The binder, an antibody Fv, covered a patch of loops and short helical stretches on an Arm DNA-binding domain-containing protein from Alistipes. That surface mixed acidic and basic side chains with exposed hydrophobic ones. All structures and binding outcomes described here were computed, and none was measured.

Target sequence (possibly a single domain of the protein): MKRTTFSVVFFCKKTKLTKKGTAPIYARITTSGRSTEIYTQCRIEPEHWNQRLERCMLRDPVSTQINGILATYRTNILAAYG

Starting design: VH: EVKLHQSGAELVNPGASVKISCKAPGYSITSSPIEWVKQRPGHGLEWIGEIYAKYGYTNYNEKFKDKATFTADTSSNTAYMQLSSLTSDDSAVYYCAKSLLRYWGQGTTVTVSS VL: DIELTQSPSSMYASLGERVTITCKASQDIDFDLNWFQQKPGKSPKTLIYHTDKLKDGVPSRFSGSGSGQDYSLIISSLEFEDMGIYYCLQESLVPMTFGGGTKLELK

The predicted pose of the binder on its target:
């Protein structure tokens, strides 16, 4: 019997905002109180990021692709810890 | 605060076309989609569509796809909406907006003479 | 298209009163609901985005809540400057659609 906590949260890291107005999207993986962050290689304007839904709210093909990449990261991370 | 500036009011004949401009001083029109919205008295607000000026990608409300045409000129930092084959139903205030409708222009009144 | 039904269509309220305006969607819109205020002769002004996020510069007496098909805008203590028409907007499905509006007048 083991007790572990595990979470994956995608977030827009606003502390790394550039003059172009975009910030990188990271996945924060937390297990048993320890965290690591993975850069997803995606960037978005913070005003277009929805933290509750953990996705980009824009409707163009590039933004749809970003949300697809994030979904793939989530699936792969969950499989690795599952 | 981001403020969008639209071209002035238009009084036009039925069947004509008009082209409304939208600028965002101090902000690039490629940083977010430009949204277009119609408001008629008694009919509320209607989303016409949007343009992503960076790629020229557009999304039109099907209701307006034969009425409105979006373009953008990144060199002048200006977005445009052209309305064609005007009728009295096209008389309205037209707004542009930026950043998913968080910043709005002042509106452009189009009046189609009877 | 997703239909948004606002209630009430108009109302009178007194200064300092708590006001609640509702917006019901024809299907689940998964928190993709915004609120706008429009004063006569002016463009709409965004108050709330993503159900409950207050836009910068909007007074804290405004708040939003809801989920699924049912959403609310709340003014905790009505001020004179809050008179106008309030609209909801869904962003869940293209075409984006607005509610019919709620006119708020001073009693």
């Amino acid at each position: 019997m083991k007790r572990t906590t595990f979470s994956v949260v995608f977030f827009c890291k606003k502390t790394k905002l550039t003059k172009k107005g975009t910030a990188p999207i990271y996945a924060r993986i937390t297990t048993s109180g320890r965290s690591t962050e993975i850069y997803t290689q995606c960037r978005i304007e913070p005003e277009h990021w929805n933290q509750r839904l953990e996705r980009c709210m824009l409707r163009d093909p590039v933004s749809t692709q970003i949300n697809g990449i994030l979904a793939t990261y989530r699936t792969n991370i969950l499989a690795a810890y599952g | 605060e981001v403020k969008l500036h639209q071209s002035g009011a238009e009084l036009v004949n039925p069947g004509a076309s008009v082209k409304i401009s939208c600028k965002a001083p101090g902000y690039s029109i490629t940083s977010s989609p430009i949204e277009w919205v119609k408001q008629r008295p008694g009919h509320g607000l209607e989303w016409i569509g949007e343009i992503y000026a960076k790629y020229g990608y557009t999304n039109y409300n099907e209701k307006f796809k034969d009425k409105a045409t979006f373009t953008a000129d990144t060199s002048s930092n200006t977005a445009y909406m052209q309305l064609s084959s005007l009728t009295s139903d096209d008389s309205a205030v037209y707004y542009c907006a930026k950043s998913l409708l968080r910043y709005w222009g002042q509106g452009t009144t189009v009046t189609v003479s009877s | 298209d997703i239909e948004l039904t606002q209630s009430p269509s108009s109302m009178y309220a007194s200064l300092g009163e708590r006001v609640t305006i509702t917006c019901k969607a024809s299907q689940d819109i998964d928190f993709d609901l915004n609120w706008f205020q429009q004063k006569p002769g002016k463009s709409p002004k965004t108050l709330i985005y993503h159900t409950d996020k207050l836009k910068d510069g909007v007074p804290s007496r405004f708040s939003g809540s809801g989920s699924g098909q049912d959403y609310s805008l709340i003014i905790s203590s009505l001020e004179f400057e809050d008179m106008g028409i309030y609209y909801c907007l869904q962003e869940s499905l293209v075409p984006m659609t607005f509610g019919g509006g709620t006119k708020l007048e001073l009693k």

The prefixes H: and L: mark the binder's heavy and light chains, and unprefixed residues belong to the target. Numbering is sequential along each chain. At the start, the heavy chain lay over Glu47, His48 and Leu58 through Val62, while the light chain met Asn50, Arg52 and Arg59.

## Candidate 1

The mutations were valine in place of H:Pro33, isoleucine in place of H:Tyr55, threonine in place of L:Asp30 and aspartate in place of L:Glu91. The candidate ranked far worse than the starting design. H:Pro33 had rested against Leu58 and H:Tyr55 against Asp60 and Val62, while the light-chain residues only grazed the target. No reliable pose emerged, so the damage could not be traced.

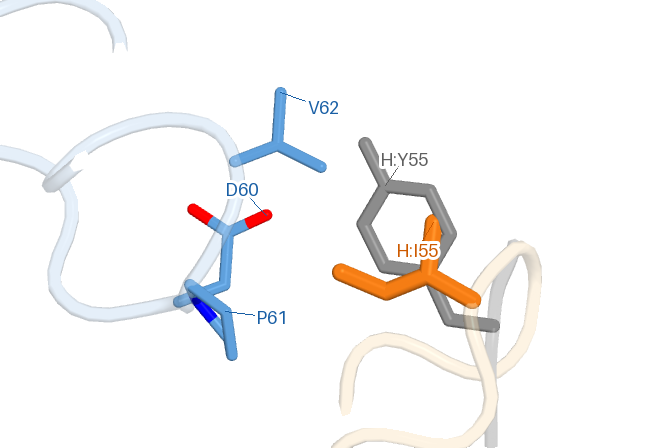
Isoleucine in place of H:Tyr55, overlaid on the earlier pose near Asp60, Pro61 and Val62, with the old side chain gray, the new one orange and target residues blue. Here and below, any dashes link polar atoms that lie close in one sampled model; the description keeps to bonds found in a majority of the models.

## Candidate 2

With isoleucine in place of H:Leu100, valine in place of L:Thr51 and serine in place of L:Asp52, the design was a poorer predicted binder. Its placement was uncertain. In CDR-H3, H:Leu100 had lain against His48 and Leu58. In CDR-L2, L:Thr51 had brushed Arg52 and L:Asp52 had formed a salt bridge with it. Reshaping the leucine or removing the charge could each have hurt.

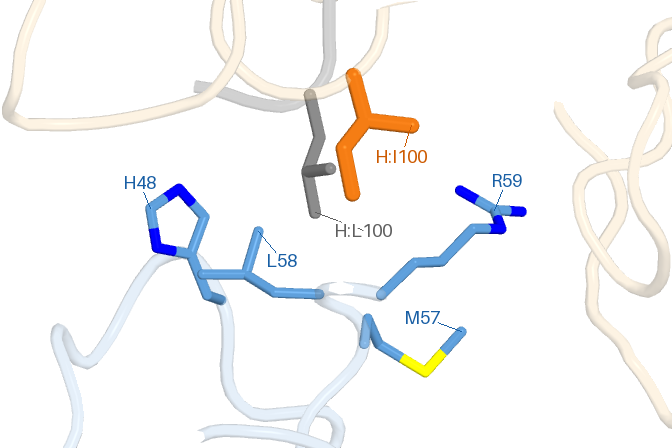
Isoleucine in place of H:Leu100, with His48, Met57, Leu58 and Arg59.

## Candidate 3

This candidate carried aspartate in place of H:Glu50, tryptophan in place of H:Asn59, tyrosine in place of L:Asp30 and glutamine in place of L:Asp32. It ranked worse. H:Glu50 had paired with Arg59, which a shorter acid may have struggled to reach. The other positions had made only marginal contact, and the new complex was too uncertain to interpret.

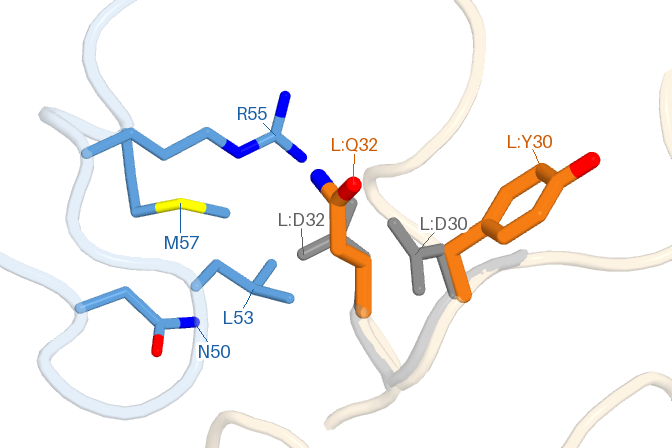
Glutamine in place of L:Asp32 and tyrosine in place of L:Asp30, overlaid on the earlier pose near Asn50, Leu53, Arg55 and Met57.

## Candidate 4

Tyrosine in place of H:Ser99, in CDR-H3, gave a poorer predicted binder. The serine had skimmed Glu47 and His48. The ring settled against Glu47 and L:Phe31 gained Leu53, but H:Leu100 lost His48 and H:Tyr55 lost Val62. The added bulk probably shifted the surrounding interface.

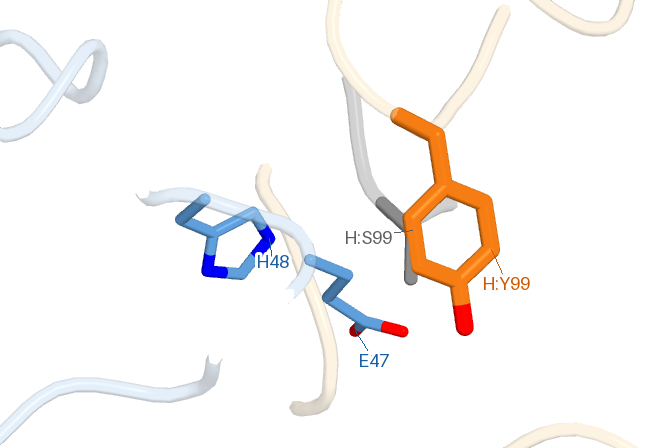
Tyrosine in place of H:Ser99, with Glu47 and His48.

## Candidate 5

Serine in place of H:Leu100 ranked far worse. The leucine had spanned His48 and Leu58, and without it the binder had no dependable placement. As a lone mutation, this suggested that a small polar side chain could not replace the hydrophobic packing there.

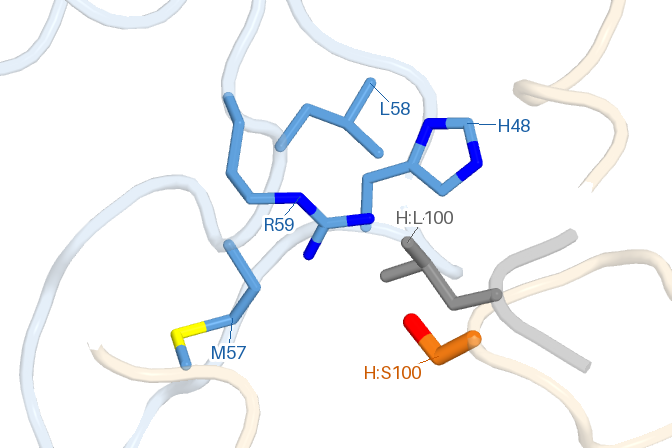
Serine in place of H:Leu100, with His48, Met57, Leu58 and Arg59.

## Candidate 6

Alanine in place of H:Pro33, phenylalanine in place of H:Tyr52, methionine in place of H:Leu100 and tyrosine in place of L:Asp52 together made a far poorer predicted binder. In CDR-H2, H:Tyr52 had lain along Leu58, Arg59 and Asp60 and hydrogen-bonded to the Arg59 backbone. Phenylalanine lacks the hydroxyl for that bond. The set also removed a salt bridge to Arg52 and altered other packing on Leu58, and the pose was unresolved.

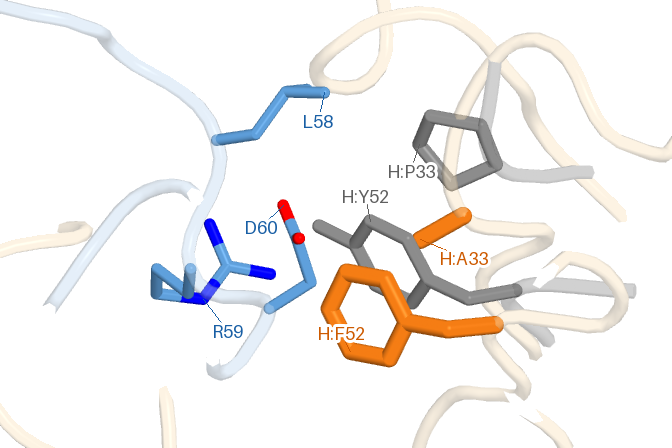
Phenylalanine in place of H:Tyr52 and alanine in place of H:Pro33, with Leu58, Arg59 and Asp60.

## Candidate 7

Here the mutations were lysine in place of H:Pro33, serine in place of H:Tyr55 and lysine in place of L:Val94. The result ranked far worse. No trustworthy pose was found. The replaced proline and valine had sat by Leu58 and Arg59, so the lysines may have brought unwelcome positive charge near that arginine.

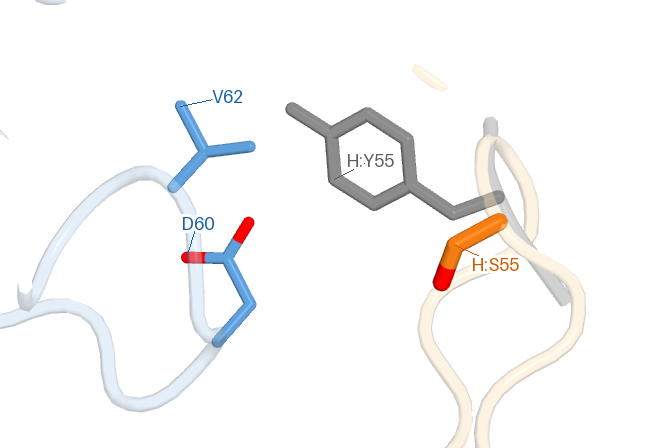
Serine in place of H:Tyr55, overlaid on the earlier pose near Asp60 and Val62.

## Candidate 8

With alanine in place of H:Pro33, serine in place of H:Tyr55, glutamate in place of L:Asp30 and lysine in place of L:Met96, the ranking was about level, and the starting design stayed the running best. The alanine, serine and lysine held none of their predecessors' contacts, while the longer acid reached Arg55. Arg59 lost its salt bridges to H:Glu35 and H:Glu50 but gained hydrogen bonds to the backbone of L:Glu91 and L:Ser92. Gains and losses apparently balanced.

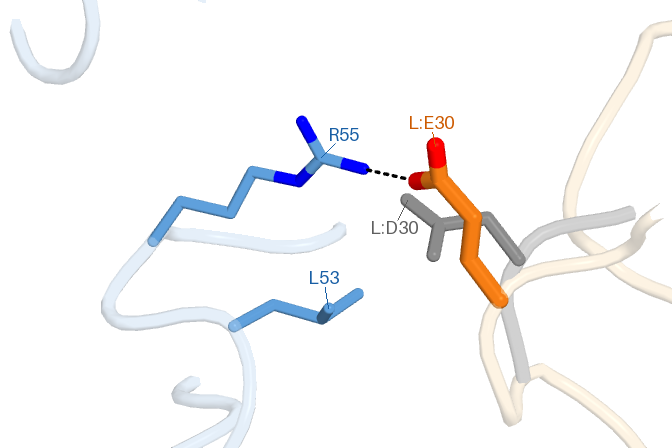
Glutamate in place of L:Asp30, with Leu53 and Arg55.

## Candidate 9

Histidine in place of H:Tyr52, glutamine in place of H:Leu100 and tryptophan in place of L:Asp52 ranked far worse. The original residues had gripped the Leu58 to Asp60 stretch, His48 and Arg52. With no credible pose, the shorter ring, the added polarity and the lost charge all remained possible causes.

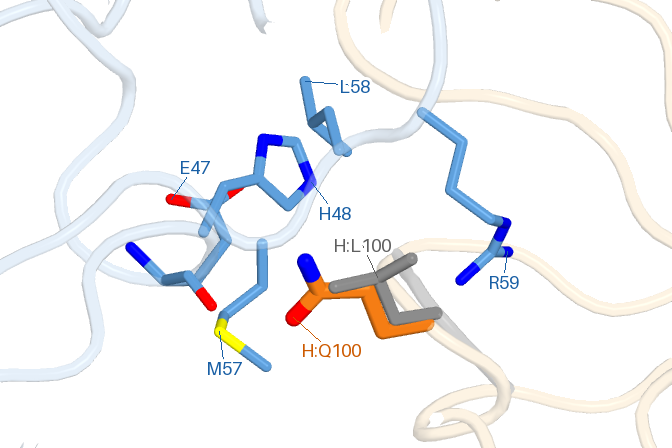
Glutamine in place of H:Leu100, overlaid on the earlier pose near Glu47, His48, Met57, Leu58 and Arg59.

## Candidate 10

Isoleucine in place of H:Tyr55, in CDR-H2, made a poorer predicted binder. It kept the tyrosine's contact with Asp60 but not with Val62. A purely hydrocarbon side chain may have been an awkward neighbor for the carboxylate.

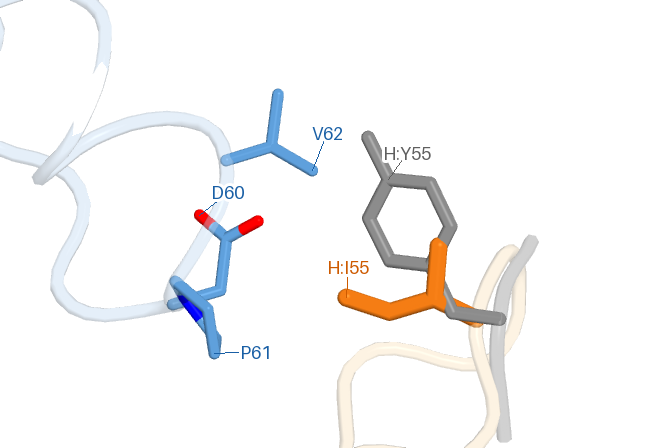
Isoleucine in place of H:Tyr55, with Asp60, Pro61 and Val62.

## Candidate 11

Threonine in place of H:Tyr55 ranked better and became the running best. It made no lasting contact with the target, so the packing on Asp60 and Val62 was evidently dispensable. The contacts did not explain the gain. Threonine is branched like isoleucine but smaller and polar, which may have suited a position beside Asp60.

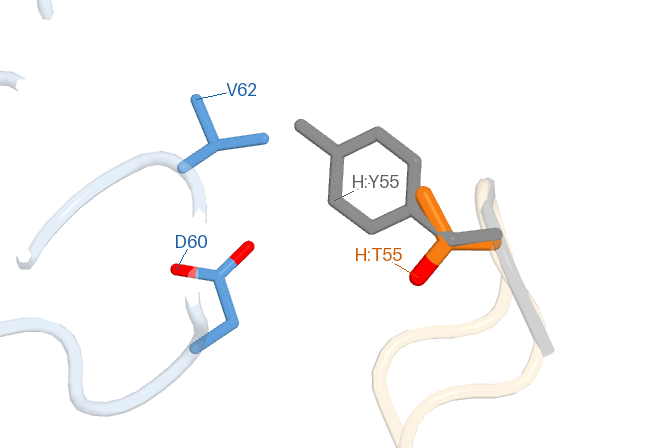
Threonine in place of H:Tyr55, with Asp60 and Val62.

## Candidate 12

Arginine in place of H:Lys54, lysine in place of L:Leu93 and leucine in place of L:Val94 gave a better predicted binder, and all were carried forward. The first two positions had no stable target contact before or after. In CDR-L3, the leucine lay against Arg59, which valine had only grazed. Its extra reach was a plausible contributor, though it was not tested alone.

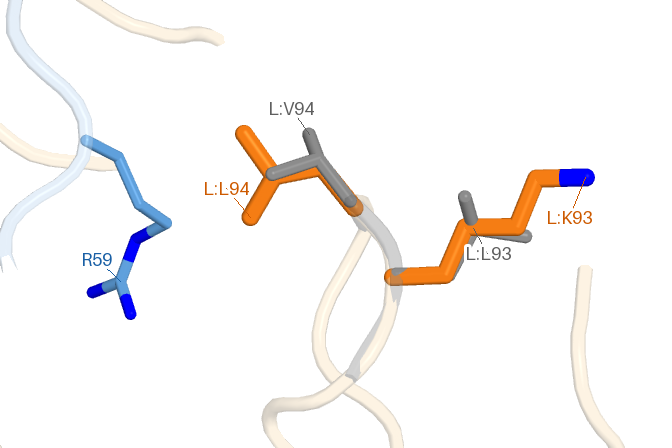
Leucine in place of L:Val94 and lysine in place of L:Leu93, with Arg59.

## Candidate 13

This candidate combined arginine in place of H:Ser31, threonine in place of H:Ser32, aspartate in place of L:Thr51 and lysine in place of L:Met96. It ranked better and took over as the running best. In CDR-H1, where the serines had made only faint contact, H:Arg31 hydrogen-bonded to the Lys19 backbone and H:Thr32 to His48. L:Asp51 turned a glancing contact with Arg52 into a salt bridge. H:Tyr27 also bonded to Glu47, and L:Phe31 engaged Asn50 and Leu53.

These gains seemed to outweigh the losses. H:Leu100 slipped off Leu58, the methionine's packing on Arg59 disappeared, and H:Glu35 and H:Glu50 gave up their salt bridges to Arg59. Those bridges had also broken in candidate 8, suggesting that L:Lys96 displaced the arginine.

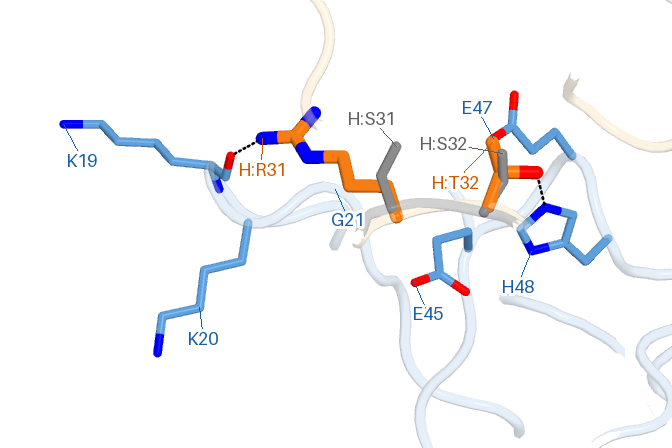
Arginine in place of H:Ser31 and threonine in place of H:Ser32, with Lys19, Glu45, Glu47 and His48.

## Candidate 14

Phenylalanine in place of L:His50, isoleucine in place of L:Asp52 and lysine in place of L:Ser92 left the ranking essentially unchanged and were not kept. The phenylalanine extended the histidine's contact with Asn50 to Trp49 and Met57. Against that, isoleucine forfeited a salt bridge to Arg52, L:Phe31 lost its bond to Asn50, and L:Lys53 came near Lys14. Position 92 still bonded to Arg59 through its backbone. Broader packing may have offset the polar losses.

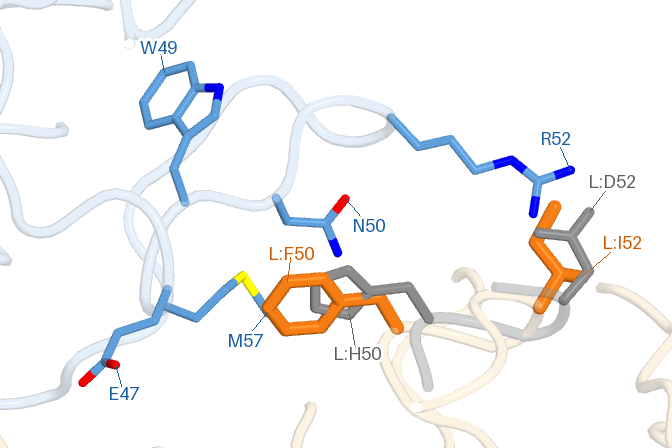
Phenylalanine in place of L:His50 and isoleucine in place of L:Asp52, with Trp49, Asn50, Arg52 and Met57.

## Candidate 15

The design with proline in place of H:Tyr27, leucine in place of H:Arg31, tryptophan in place of H:Thr32 and aspartate in place of H:Glu50 was a far poorer predicted binder. The CDR-H1 hydrogen bonds to Glu47, Lys19 and His48 vanished, as did the one from H:Ser99 to Glu47. H:Asp50 lost an already faint contact with Arg59. Tryptophan did lie against Glu47 and His48, but bulk seemed a poor substitute for hydrogen bonds on this polar patch.

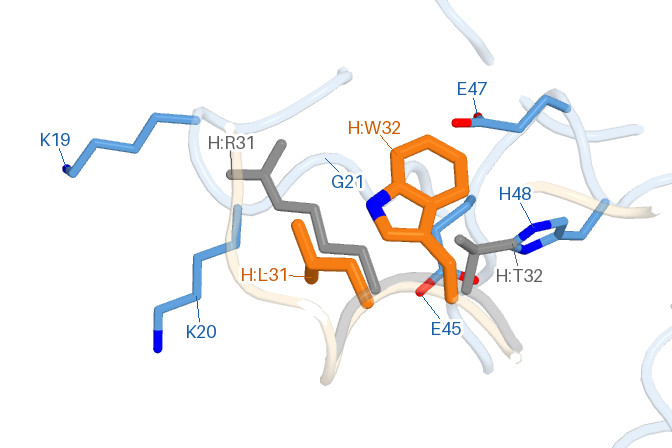
Leucine in place of H:Arg31 and tryptophan in place of H:Thr32, with Lys19, Lys20, Glu45, Glu47 and His48.

## Candidate 16

The mutations were alanine in place of H:Pro33, asparagine in place of H:Ser99, isoleucine in place of L:Asp30 and glutamine in place of L:Glu91. This set ranked better and became the running best. Where serine had bonded to Glu47, the asparagine amide bonded to Glu45 and His48. H:Tyr27 also moved from Glu47 to Glu45, and H:Arg31 formed a salt bridge there. L:Ile30 kept the contact with Leu53, now as a hydrophobic partner, and L:Gln91 kept the backbone bond to Arg59. Alanine loosened the contact with Leu58, and H:Asn59 lost a bond to the Arg59 backbone. The network around Glley45 was a likely source of the gain, though no mutation was isolated.

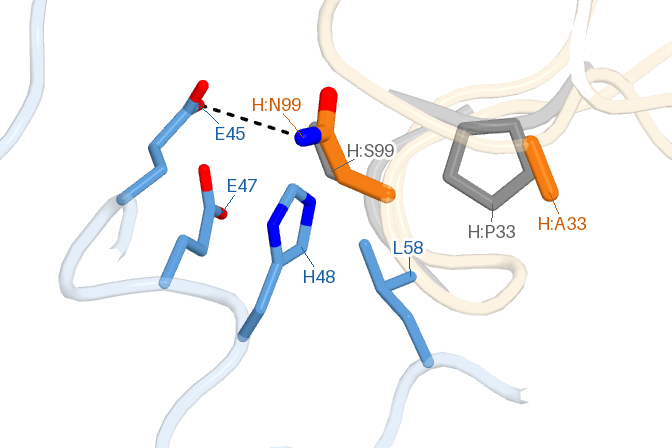
Asparagine in place of H:Ser99 and alanine in place of H:Pro33, with Glu45, Glu47, His48 and Leu58.

## Candidate 17

Glutamate in place of H:Tyr27, arginine in place of H:Tyr52, asparagine in place of H:Arg102 and tyrosine in place of L:Asp51 ranked far worse. The replaced residues had held Glu45, the Leu58 to Asp60 stretch, the Glu47 backbone and Arg52, respectively. The pose became unreliable. An acid near Glu45 and a base near Arg59 could both have been repelled.

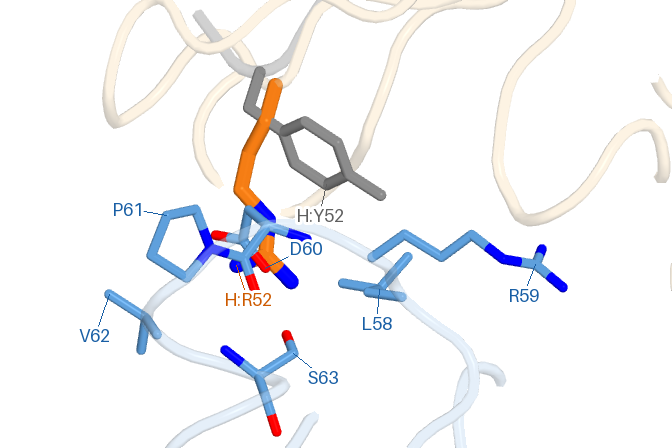
Arginine in place of H:Tyr52, overlaid on the earlier pose near Leu58, Arg59, Asp60 and Pro61.

## Candidate 18

With tyrosine in place of H:Arg31, phenylalanine in place of H:Leu100, lysine in place of H:Tyr103 and aspartate in place of L:Ser92, the design was a far poorer predicted binder. Phenylalanine matched the contacts the leucine had by then with His48, Met57 and Leu58, and L:Asp92 kept the backbone bond to Arg59. However, H:Tyr31 could not maintain the salt bridge to Glu45, and H:Lys103 lost the tyrosine's hydrogen bond and packing with Glu47. H:Tyr27 and H:Thr32 also let go of Glu45 and His48, so the unraveling of this polar network was the likeliest cause.

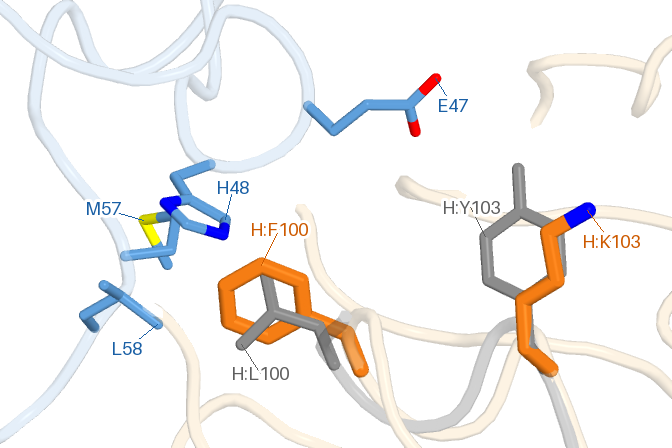
Phenylalanine in place of H:Leu100 and lysine in place of H:Tyr103, with Glu47, His48, Met57 and Leu58.

## The final design and the target's preferences

Candidate 16 was the best overall, and it carried the mutations of candidates 11, 12 and 13 along with its own. It ranked far better than the starting design, and its interface was predicted with confidence.

Final design: VH: EVKLHQSGAELVNPGASVKISCKAPGYSITRTAIEWVKQRPGHGLEWIGEIYARTGYTNYNEKFKDKATFTADTSSNTAYMQLSSLTSDDSAVYYCAKNLLRYWGQGTTVTVSS VL: DIELTQSPSSMYASLGERVTITCKASQDIIFDLNWFQQKPGKSPKTLIYHDDKLKDGVPSRFSGSGSGQDYSLIISSLEFEDMGIYYCLQQSKLPKTFGGGTKLELK

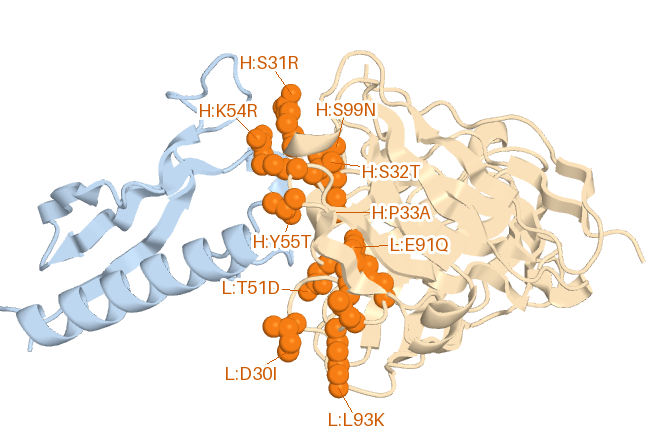
The whole final complex, with the target pale blue, the binder pale orange and side chains that differ from the start shown as orange spheres.

The predictions favored hydrogen-bonding and positively charged partners for Glu45, Glu47 and His48, supplied by H:Tyr27, H:Arg31, H:Thr32, H:Asn99, H:Arg102 and H:Tyr103. They also favored hydrophobic cover, with H:Leu100 over His48, Met57 and Leu58, and L:Ile30 and L:Phe31 over Leu53. H:Tyr52 and H:Tyr57 covered the stretch from Leu58 to Pro61. Arg52 was matched by the acids L:Asp51 and L:Asp52. Arg59 was held by the backbone of L:Gln91 and L:Ser92 and the side chain of L:Leu94, and it did not appear to need its original salt bridges. Like charges remained at L:Lys53, near Arg52, and L:Lys96, near Arg59.

Single mutations argued for threonine over tyrosine or isoleucine at H:55, against tyrosine at H:99 and against serine at H:100. Every candidate that replaced H:Tyr52 or H:Arg31 also ranked far worse, although always with other mutations present. On these predictions, a binder should keep a hydrophobic side chain at H:100 and the tyrosine at H:52, and avoid trading the polar network around Glu45 and His48 for bulk.